# Mutating an antibody Fv against ferrous iron transport protein A

The target, ferrous iron transport protein A: MRLCEVEPGRSVRVKRITGGPVGRFMEMGLLPGTEVKVVKRAPLGDPIEVIVRGYRLSLRLEEAKYLEVE

The starting Fv, with heavy chain (HC) and light chain (LC) each numbered sequentially: VH: QVQLVQSGAEVKKPGASVKVSCKASGYTFTKYFISWVRQAPGQGIEWMGWIYPKNDSPNYAQKVQGRVTMTTDRSTSTAYMDLRSLRSDDTAVYYCARVAFAGVSDSSYHLGIDVWGQGTTVTVSS VL: DVVMTQSPLSLPVTLGQPASISCRSSQSLVHSGGNSYVNWFQQRPGQSPRRLIYKTSNRASGVPDRFSGSGSGTDFTLKISRVEAEDVGFYYCMQMDMFPLTFGGGTKVEIK

The two are predicted to dock like this:
């Protein structure tokens, strides 16, 4: 399952980074083993807002598709 | 001091496999990715993939997908790269390298490859 | 894959003079955060590479301040303000903006 497919309100754990802006993901702490909670989607469905290690982050679906989660 | 110490040189025939080890010391092994790259004689550097020791989660470059397996042994702080079905164009120096990222307790945010092993020469000859 | 094209291939320099190495990506490396994750490495003869620059313009720990990085979009530069004898070797750029991670072809710096 990819992060872009996760419904708002669910918490998932990053399994691996499969592509995309990997340097940015690492800087944001979006690493394997990290818990991510999907909080909401913007009115047009993109971007999504997530909580990572207590901080809120905004991700485009085109970015989130590169984060495999479980 | 952070160190990555690799296994010794290997000579292999086409069709064989090679497994290179990379023993880490001087840091918490499970907090950093280990990347594998190679450098063919007289050529540039090619990224092969990386693995996160905390959960043994690898990512492989497409060119080597299906022929490579990257694993770790957390009890010995050692990473392994197993390359199968060797061809003459796999002749290279293979490096392991530590990858730093945000959220590491070492207080430094020096993102990217920050420490390299000494290299392991793999020669594939018929 | 993002192709990183380095120039020049060979760079003979006089001691104490500046050196400049260019790296161009086949596509823009600017993401939603405005950053590019281009690294620069030095490989002295017979040694493994060492990191000089990360995130385009940040010097790695222990790297002399004569090394600097800059650039954005598709164009990235490593500068050595005053070349010293110990600076001979190969220099490589690498992007980690997209998988797979890709390196430039390298630039050989030698003393003239």
């Amino acid at each position: 399952m990819r992060l872009c497919e996760v419904e708002p309100g669910r918490s998932v754990r990053v399994k691996r980074i499969t592509g995309g802006p990997v340097g940015r993901f690492m800087e944001m702490g979006l690493l394997p083993g990290t818990e991510v909670k999907v909080v909401k989607r913007a009115p047009l469905g993109d971007p999504i807002e997530v909580i990572v290690r207590g901080y809120r982050l905004s991700l485009r679906l085109e970015e989130a598709k590169y984060l495999e989660v479980e | 001091q952070v160190q990555l110490v690799q296994s010794g040189a290997e000579v292999k025939k086409p069709g064989a496999s090679v497994k290179v080890s990379c023993k880490a010391s001087g840091y918490t092994f499970t907090k950093y990715f280990i990347s594998w790259v190679r450098q063919a004689p007289g050529q540039g550097i090619e990224w092969m993939g990386w693995i996160y020791p905390k959960n043994d989660s690898p990512n492989y470059a497409q060119k080597v997908q299906g022929r490579v397996t990257m694993t770790t042994d957390r009890s010995t702080s050692t990473a392994y790269m197993d390359l199968r079905s060797l061809r003459s164009d796999d002749t290279a120096v293979y490096y392991c390298a530590r990858v730093a990222f945000a959220g590491v307790s070492d207080s430094s945010y020096h993102l990217g490859i920050d420490v390299w092993g000494q290299g392991t020469t793999v020669t594939v000859s018929s | 894959d993002v192709v990183m094209t380095q120039s020049p291939l060979s760079l003979p320099v006089t001691l104490g003079q500046p050196a400049s190495i260019s790296c161009r990506s086949s596509q823009s490396l600017v993401h939603s955060g405005g950053n590019s994750y281009v690294n620069w490495f030095q490989q002295r003869p017979g040694q493994s590479p060492r990191r000089l620059i990360y995130k385009t313009s940040n010097r790695a720990s222990g790297v002399p301040d004569r090394f600097s990085g800059s650039g954005s979009g598709t164009d990235f530069t490593l500068k050595i303000s005053r070349v010293e004898a110990e600076d001979v070797g190969f220099y490589y750029c690498m992007q980690m903006d997209m998988f797979p991670l890709t390196f430039g072809g390298g630039t050989k710096v030698e003393i003239k």

Every structure and change in binding here was computed, not measured.

## The HC patch at target Pro32 and the LC loops

Trial 1 put lysine in place of HC Tyr52, which weakened predicted affinity relative to the starting design, the initial reference. The tyrosine had rested against target Pro32, whereas the lysine variant could not be placed with confidence. Proline offers a nonpolar surface, so a charged side chain was probably a poor partner.

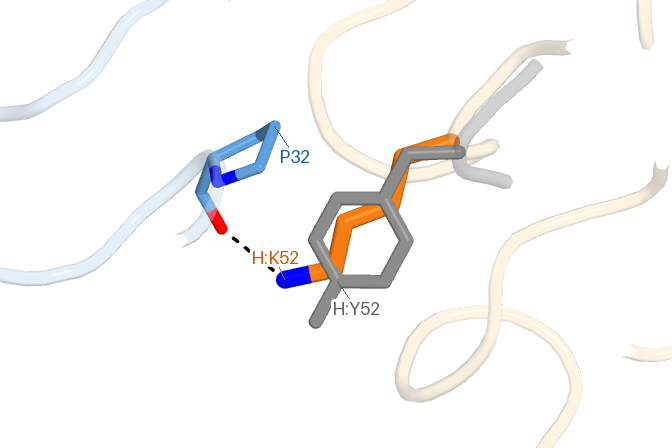
Lysine in place of HC Tyr52 near target Pro32, with the old side chain gray, the new one orange and target residues blue. Dashes in these pictures mark polar contacts in a single prediction; the discussion ignores those that don't recur across predictions.

Trial 2 combined lysine in place of HC Phe33 with leucine in place of LC Phe99. The complex was predicted to be less tight than the reference. HC Phe33 had touched target Pro32, and LC Phe99 had covered target Ile17, Thr18, Gly19 and Val22. No reliable pose emerged, and the loss of either ring could have been responsible.

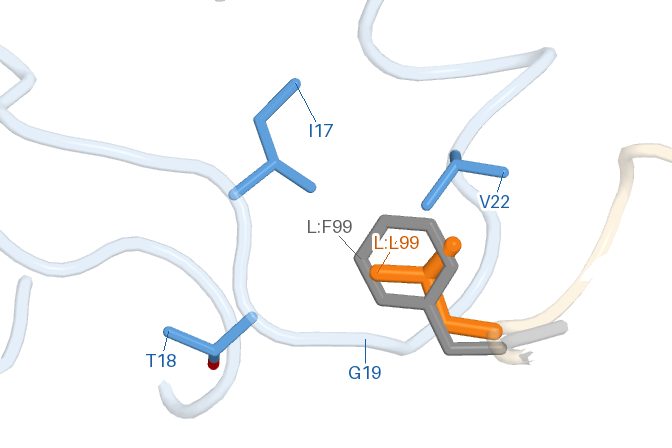
Leucine in place of LC Phe99, laid onto the earlier pose beside target Ile17, Thr18, Gly19 and Val22.

In trial 3, with tyrosine in place of LC Ser32 and threonine in place of LC Phe99, predicted binding stayed about level. The serine had hydrogen bonded to target Arg24; the tyrosine did so through its backbone and also lay against the arginine. Threonine kept only target Val22 among the phenylalanine's partners. A gain may have offset a loss, or both mutations may have mattered little. Neither was kept.

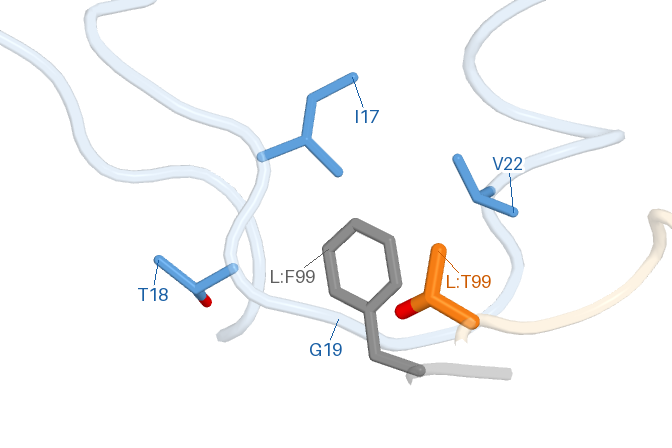
Threonine in place of LC Phe99, with target Ile17, Thr18, Gly19 and Val22.

## CDR-H2 and CDR-H3

Trial 4, asparagine in place of HC Ser57, lowered predicted affinity. The serine had hydrogen bonded to the backbone of target Lys15, in a strand. A longer amide may not have fitted that bond's geometry, but the variant's pose was too uncertain to tell.

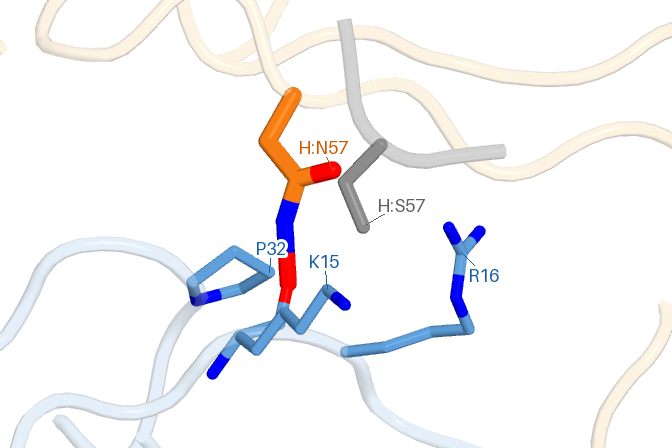
Asparagine in place of HC Ser57, with target Lys15, Arg16 and Pro32.

Trial 5 put proline in place of HC Ala102, and the modelled complex was far tighter than the reference. Alanine had touched target Glu27 and shared a backbone hydrogen bond with target Met26. Proline, which has no amide hydrogen, kept the first contact and lost the bond. HC Phe33 also reached target Met26, while HC Leu111 traded target Glu27 for Gly23. These contacts hardly explain so large a gain; plausibly, proline's restricted backbone held CDR-H3 in a shape suited to the target helix. This variant became the reference.

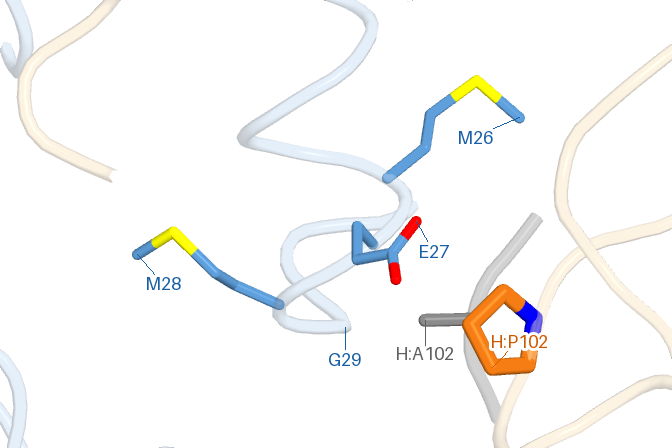
Proline in place of HC Ala102, with target Met26, Glu27, Met28 and Gly29.

With valine in place of HC Tyr52 in trial 6, computed binding held roughly steady, and tyrosine stayed. Both side chains sat against target Pro32. Taken with the lysine result, this suggested that the position needed nonpolar surface but not necessarily a ring.

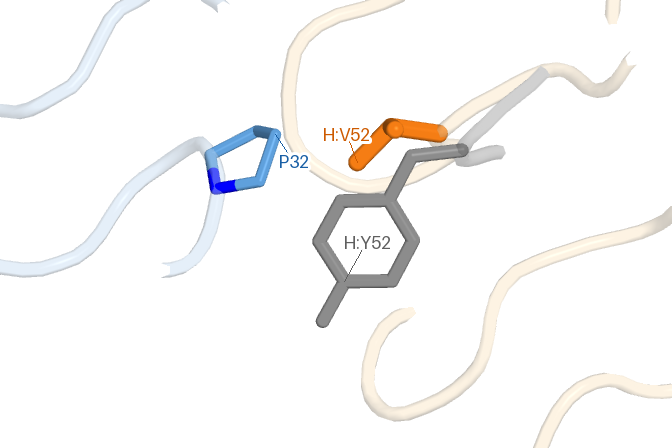
Valine in place of HC Tyr52, beside target Pro32.

## CDR-H3 and CDR-L3

Trial 7 paired glutamate in place of HC Gly103 with serine in place of LC Asp97, and predicted affinity improved. Glycine had only grazed target Arg53, whereas glutamate lay against it and formed a salt bridge. Serine kept the aspartate's backbone hydrogen bond to target Val22 and added one to target Gly23. This trial could not divide the credit, and both mutations entered the reference.

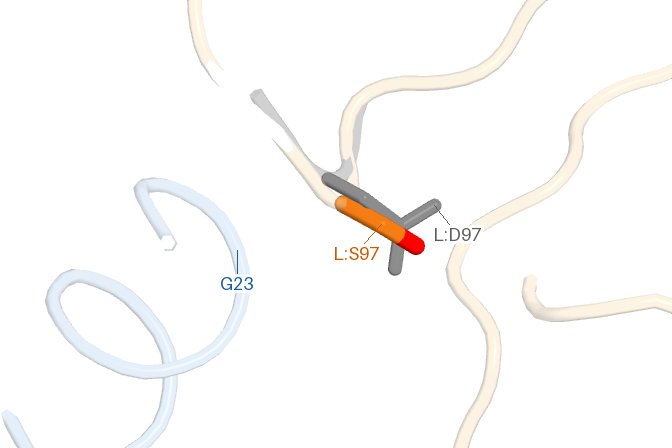
Serine in place of LC Asp97, beside target Gly23.

Trial 8 put tyrosine in place of LC Met96 and aspartate in place of LC Ser97. The complex was predicted to be far looser than the reference. The old residues' backbone bonds to target Val22 and Gly23 disappeared: tyrosine found no lasting partner, and aspartate formed a salt bridge with target Arg16. The pose shifted, and CDR-H3 lost packing against target Leu31, Glu27 and Arg53. The bulky tyrosine may have displaced the helix, although it was never tried alone.

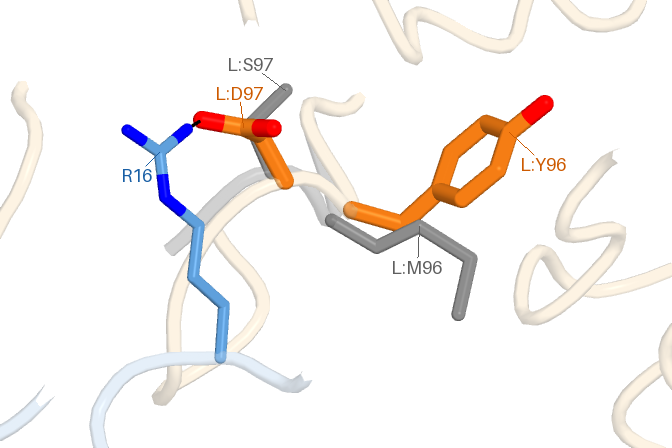
Tyrosine in place of LC Met96 and aspartate in place of LC Ser97 near target Arg16, with the old binder laid onto the new pose.

## The LC against the target helix

In trial 9, with aspartate in place of LC His31, predicted binding rose. Histidine had touched target Pro21 and Arg24, while aspartate touched only Arg24. A negative charge beside arginine probably helped, though no salt bridge appeared. Elsewhere, LC Ser32 gained a hydrogen bond to target Glu63, and HC Val104 replaced HC Glu103 in packing against target Arg53. HC Phe33 lost target Pro32, and HC Ser57 lost its bond to target Lys15. The aspartate joined the reference.

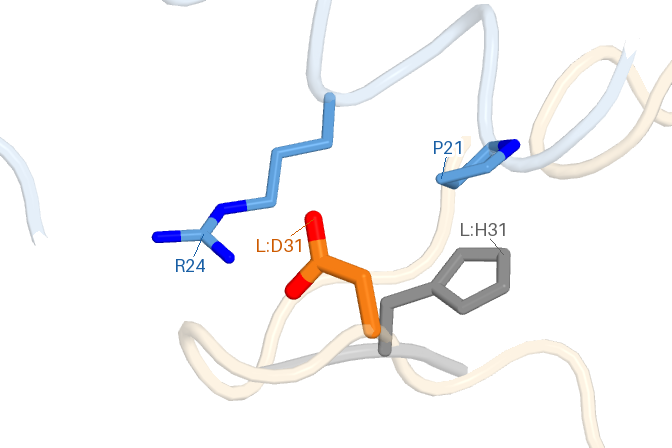
Aspartate in place of LC His31, with target Pro21 and Arg24.

Trial 10 put leucine in place of LC Met96, giving a modelled complex about as tight as the reference. The backbone hydrogen bond to target Gly23 survived. Leucine, similarly sized and nonpolar, seemed an adequate substitute, but methionine was retained.

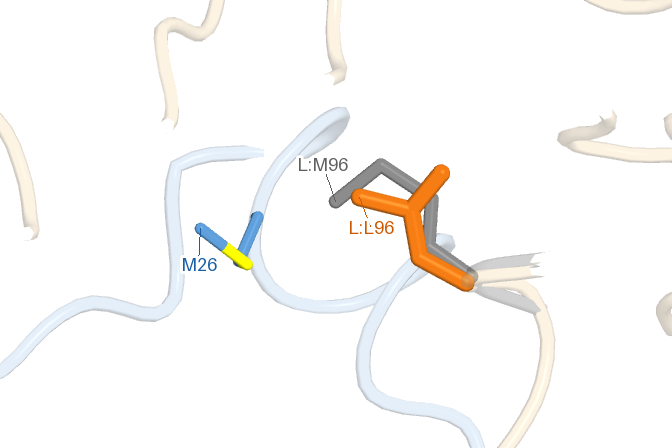
Leucine in place of LC Met96, beside target Met26.

Trial 11, proline in place of LC Tyr37, weakened predicted affinity. The tyrosine had lain across target Gly23 and Glu27, and proline made no stable contact. LC Asp31 and Ser32 also let go of target Arg24, and the serine lost target Glu63. New packing by HC Phe33 and LC Met96 did not compensate. Besides removing the ring, proline probably distorted CDR-L1.

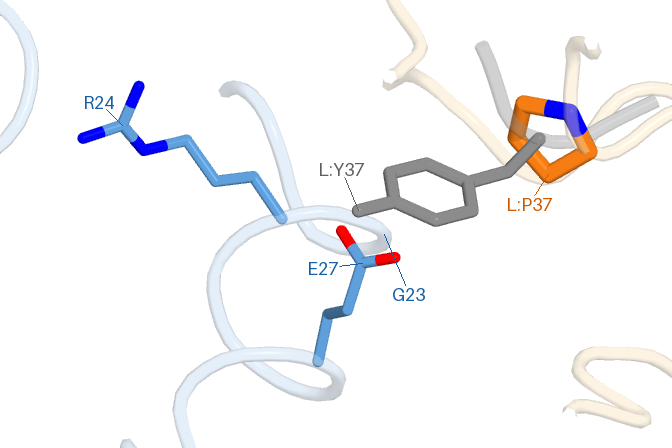
Proline in place of LC Tyr37, with target Gly23, Arg24 and Glu27.

## The rim near target Arg16 and Arg24

With threonine in place of HC Pro58 in trial 12, predicted binding was essentially unchanged. The proline had no persistent target contact in the reference, and threonine only brushed target Arg16. HC Asn55 gained a hydrogen bond to the backbone of target Pro32 without evident benefit, and the mutation was dropped.

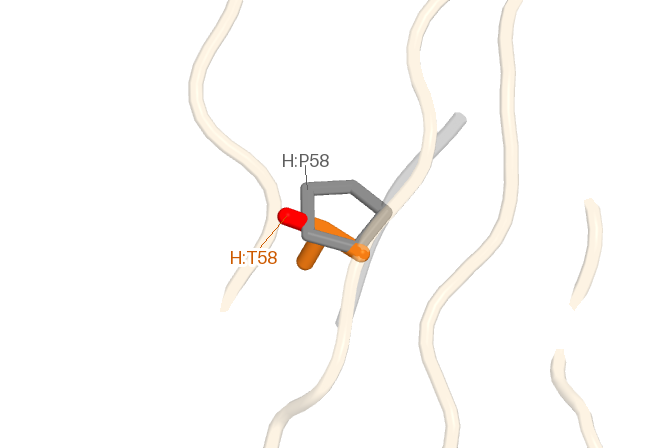
Threonine in place of HC Pro58, with no target residue near enough to draw.

Trial 13 put aspartate in place of LC Gly33, and the complex was computed to be about as tight as the reference. Glycine had scarcely reached target Arg24, while aspartate leaned on it and formed a salt bridge. Perhaps the cost of shedding water cancelled the attraction, or LC Asp31 already supplied enough negative charge. Glycine stayed.

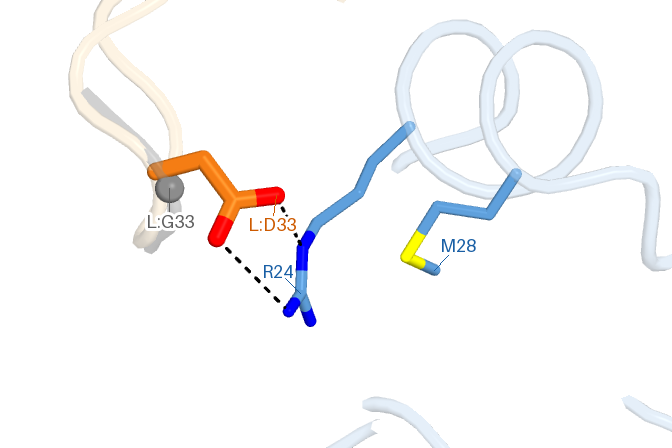
Aspartate in place of LC Gly33, with target Arg24 and Met28.

In trial 14, with glycine in place of LC Ser32, expected binding stayed about level. The serine's hydrogen bonds to target Arg24 and Glu63 gave way to a glancing contact with Arg24. Those bonds were apparently worth little, as is common where water can replace them. The reference kept serine.

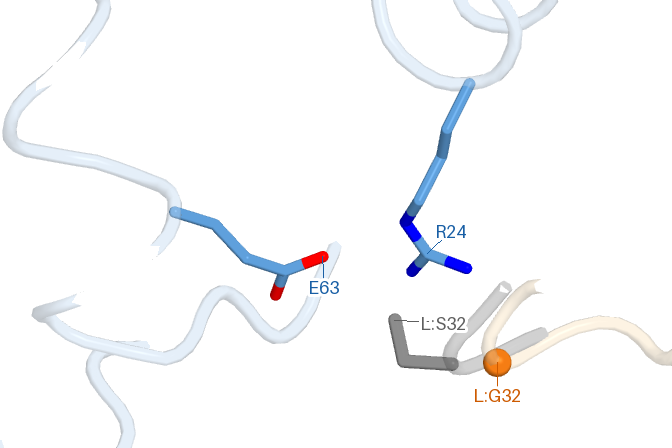
Glycine in place of LC Ser32, with target Arg24 and Glu63.

## CDR-L3 at the start of the target helix

Trial 15 put aspartate in place of LC Ser97 on its own, which reduced predicted affinity. Both residues made backbone hydrogen bonds to target Val22 and Gly23. LC Ser32 lost its bond to target Glu63, but trial 14 had lost that harmlessly, so the contacts did not explain the drop. The reversal did show that serine was preferred in this background, perhaps because a charge was costly so close to the target backbone.

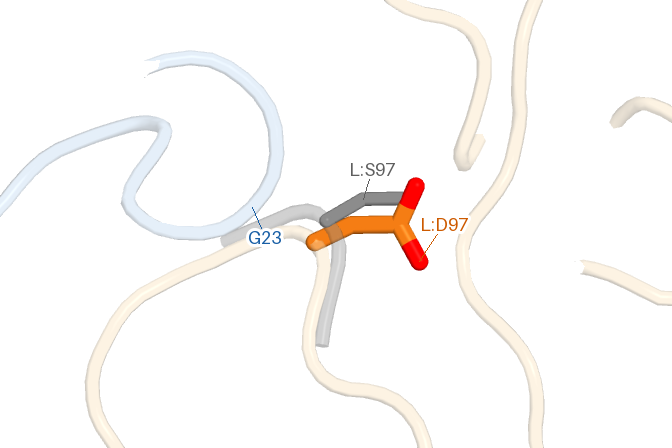
Aspartate in place of LC Ser97, beside target Gly23.

Trial 16 combined tryptophan in place of LC Met98 with leucine in place of LC Phe99. The predicted complex was about as tight as the reference. Tryptophan covered target Gly20 and Pro21 as methionine had. Leucine preserved the contacts with target Gly19 and Val22 and the backbone bond to Gly20. HC Phe33 regained target Pro32, and LC Met96 regained target Met26. This target loop seemed to accept different nonpolar shapes, but neither mutation was kept.

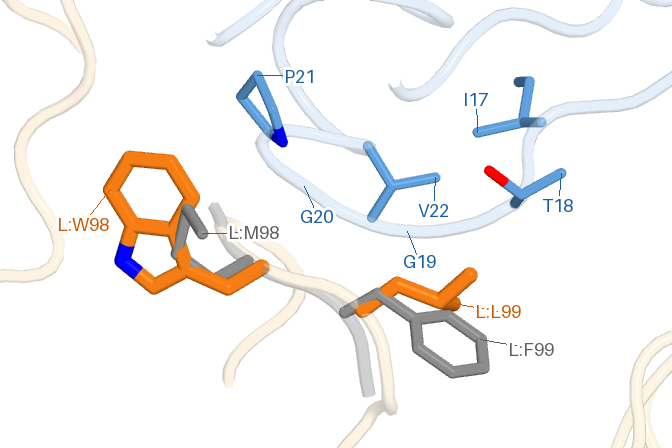
Tryptophan in place of LC Met98 and leucine in place of LC Phe99, with target Ile17 through Val22.

In trial 17, with glutamine in place of HC His110 and leucine in place of LC Phe99, predicted binding fell. Neither residue at HC 110 held a target contact. This time leucine kept only target Val22, and LC Met98 lost target Gly20 and Pro21, although LC Tyr37 gained a hydrogen bond to target Glu27 and LC Met96 touched target Met26. Glutamine may have acted indirectly, or leucine may have needed the neighbouring tryptophan; the trials did not separate these explanations.

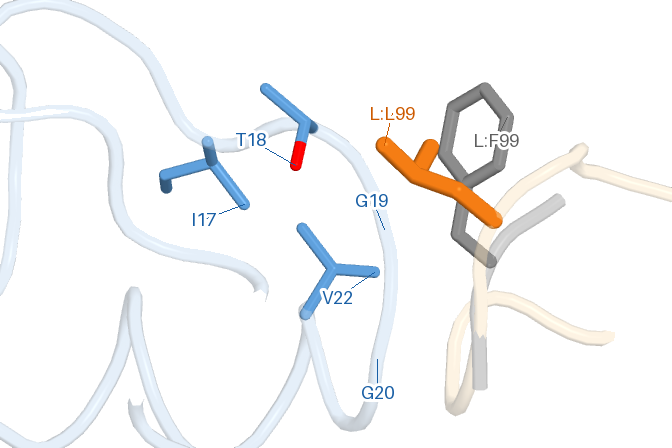
Leucine in place of LC Phe99, with target Ile17, Thr18, Gly19, Gly20 and Val22.

Trial 18 put glutamine in place of LC Met96, and the modelled complex was less tight than the reference. The backbone bond to target Gly23 remained, and HC Phe33 and Ser57 even recovered target Pro32 and Lys15, respectively, so contacts did not account for the result. Since leucine had been tolerated, the likely problem was a polar amide in nonpolar surroundings near target Met26.

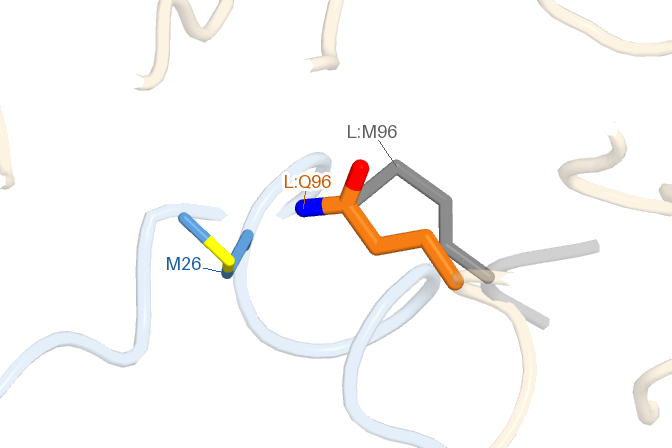
Glutamine in place of LC Met96, beside target Met26.

## The interface as a whole

The best design was the reference from trial 9, predicted to bind far better than the start. It carried proline in place of HC Ala102, glutamate in place of HC Gly103, aspartate in place of LC His31 and serine in place of LC Asp97.

Its sequence: VH: QVQLVQSGAEVKKPGASVKVSCKASGYTFTKYFISWVRQAPGQGIEWMGWIYPKNDSPNYAQKVQGRVTMTTDRSTSTAYMDLRSLRSDDTAVYYCARVAFPEVSDSSYHLGIDVWGQGTTVTVSS VL: DVVMTQSPLSLPVTLGQPASISCRSSQSLVDSGGNSYVNWFQQRPGQSPRRLIYKTSNRASGVPDRFSGSGSGTDFTLKISRVEAEDVGFYYCMQMSMFPLTFGGGTKVEIK

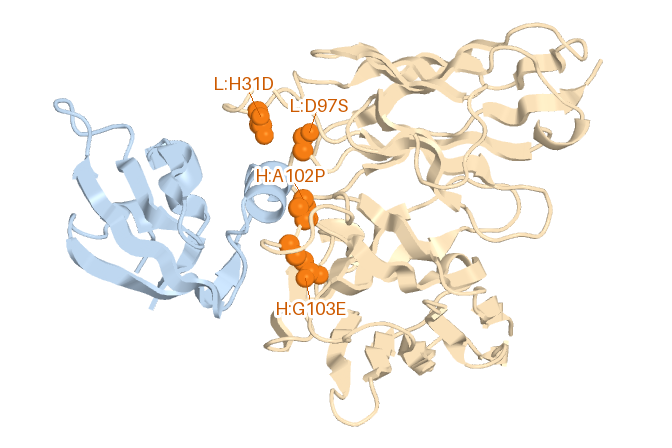
The whole final complex, with the target pale blue, the binder pale orange and side chains that differ from the start as orange spheres.

The predictions favored a nonpolar cradle for target Val22, Met26, Leu31 and Pro32, supplied by HC Phe33, Trp50, Tyr52, Phe101 and Leu111, with valine also acceptable at HC 52. Target Glu27 was met by HC Pro102, the largest gain, along with the ring of LC Tyr37 and a salt bridge from LC Lys55. HC Asn59 bonded to the backbone of target Ile17. Several of these positions were never mutated, so their roles rested on modelled contacts alone.

CDR-L3 held target Gly20, Val22 and Gly23 backbone to backbone, yet its side chains still mattered. The predictions favored methionine or leucine at LC 96 and serine over aspartate at LC 97, with nonpolar residues at LC 98 and 99 covering the adjoining target loop. They also favored aspartate at LC 31, beside target Arg24. Glutamate at HC 103 was compatible with target Arg53, but its own contribution was never isolated, and extra polar contacts at the rim brought no clear gain.

The predictions argued against lysine in the patch at target Pro32, asparagine at HC 57, proline at LC 37, and a polar or, less certainly, bulky side chain at LC 96.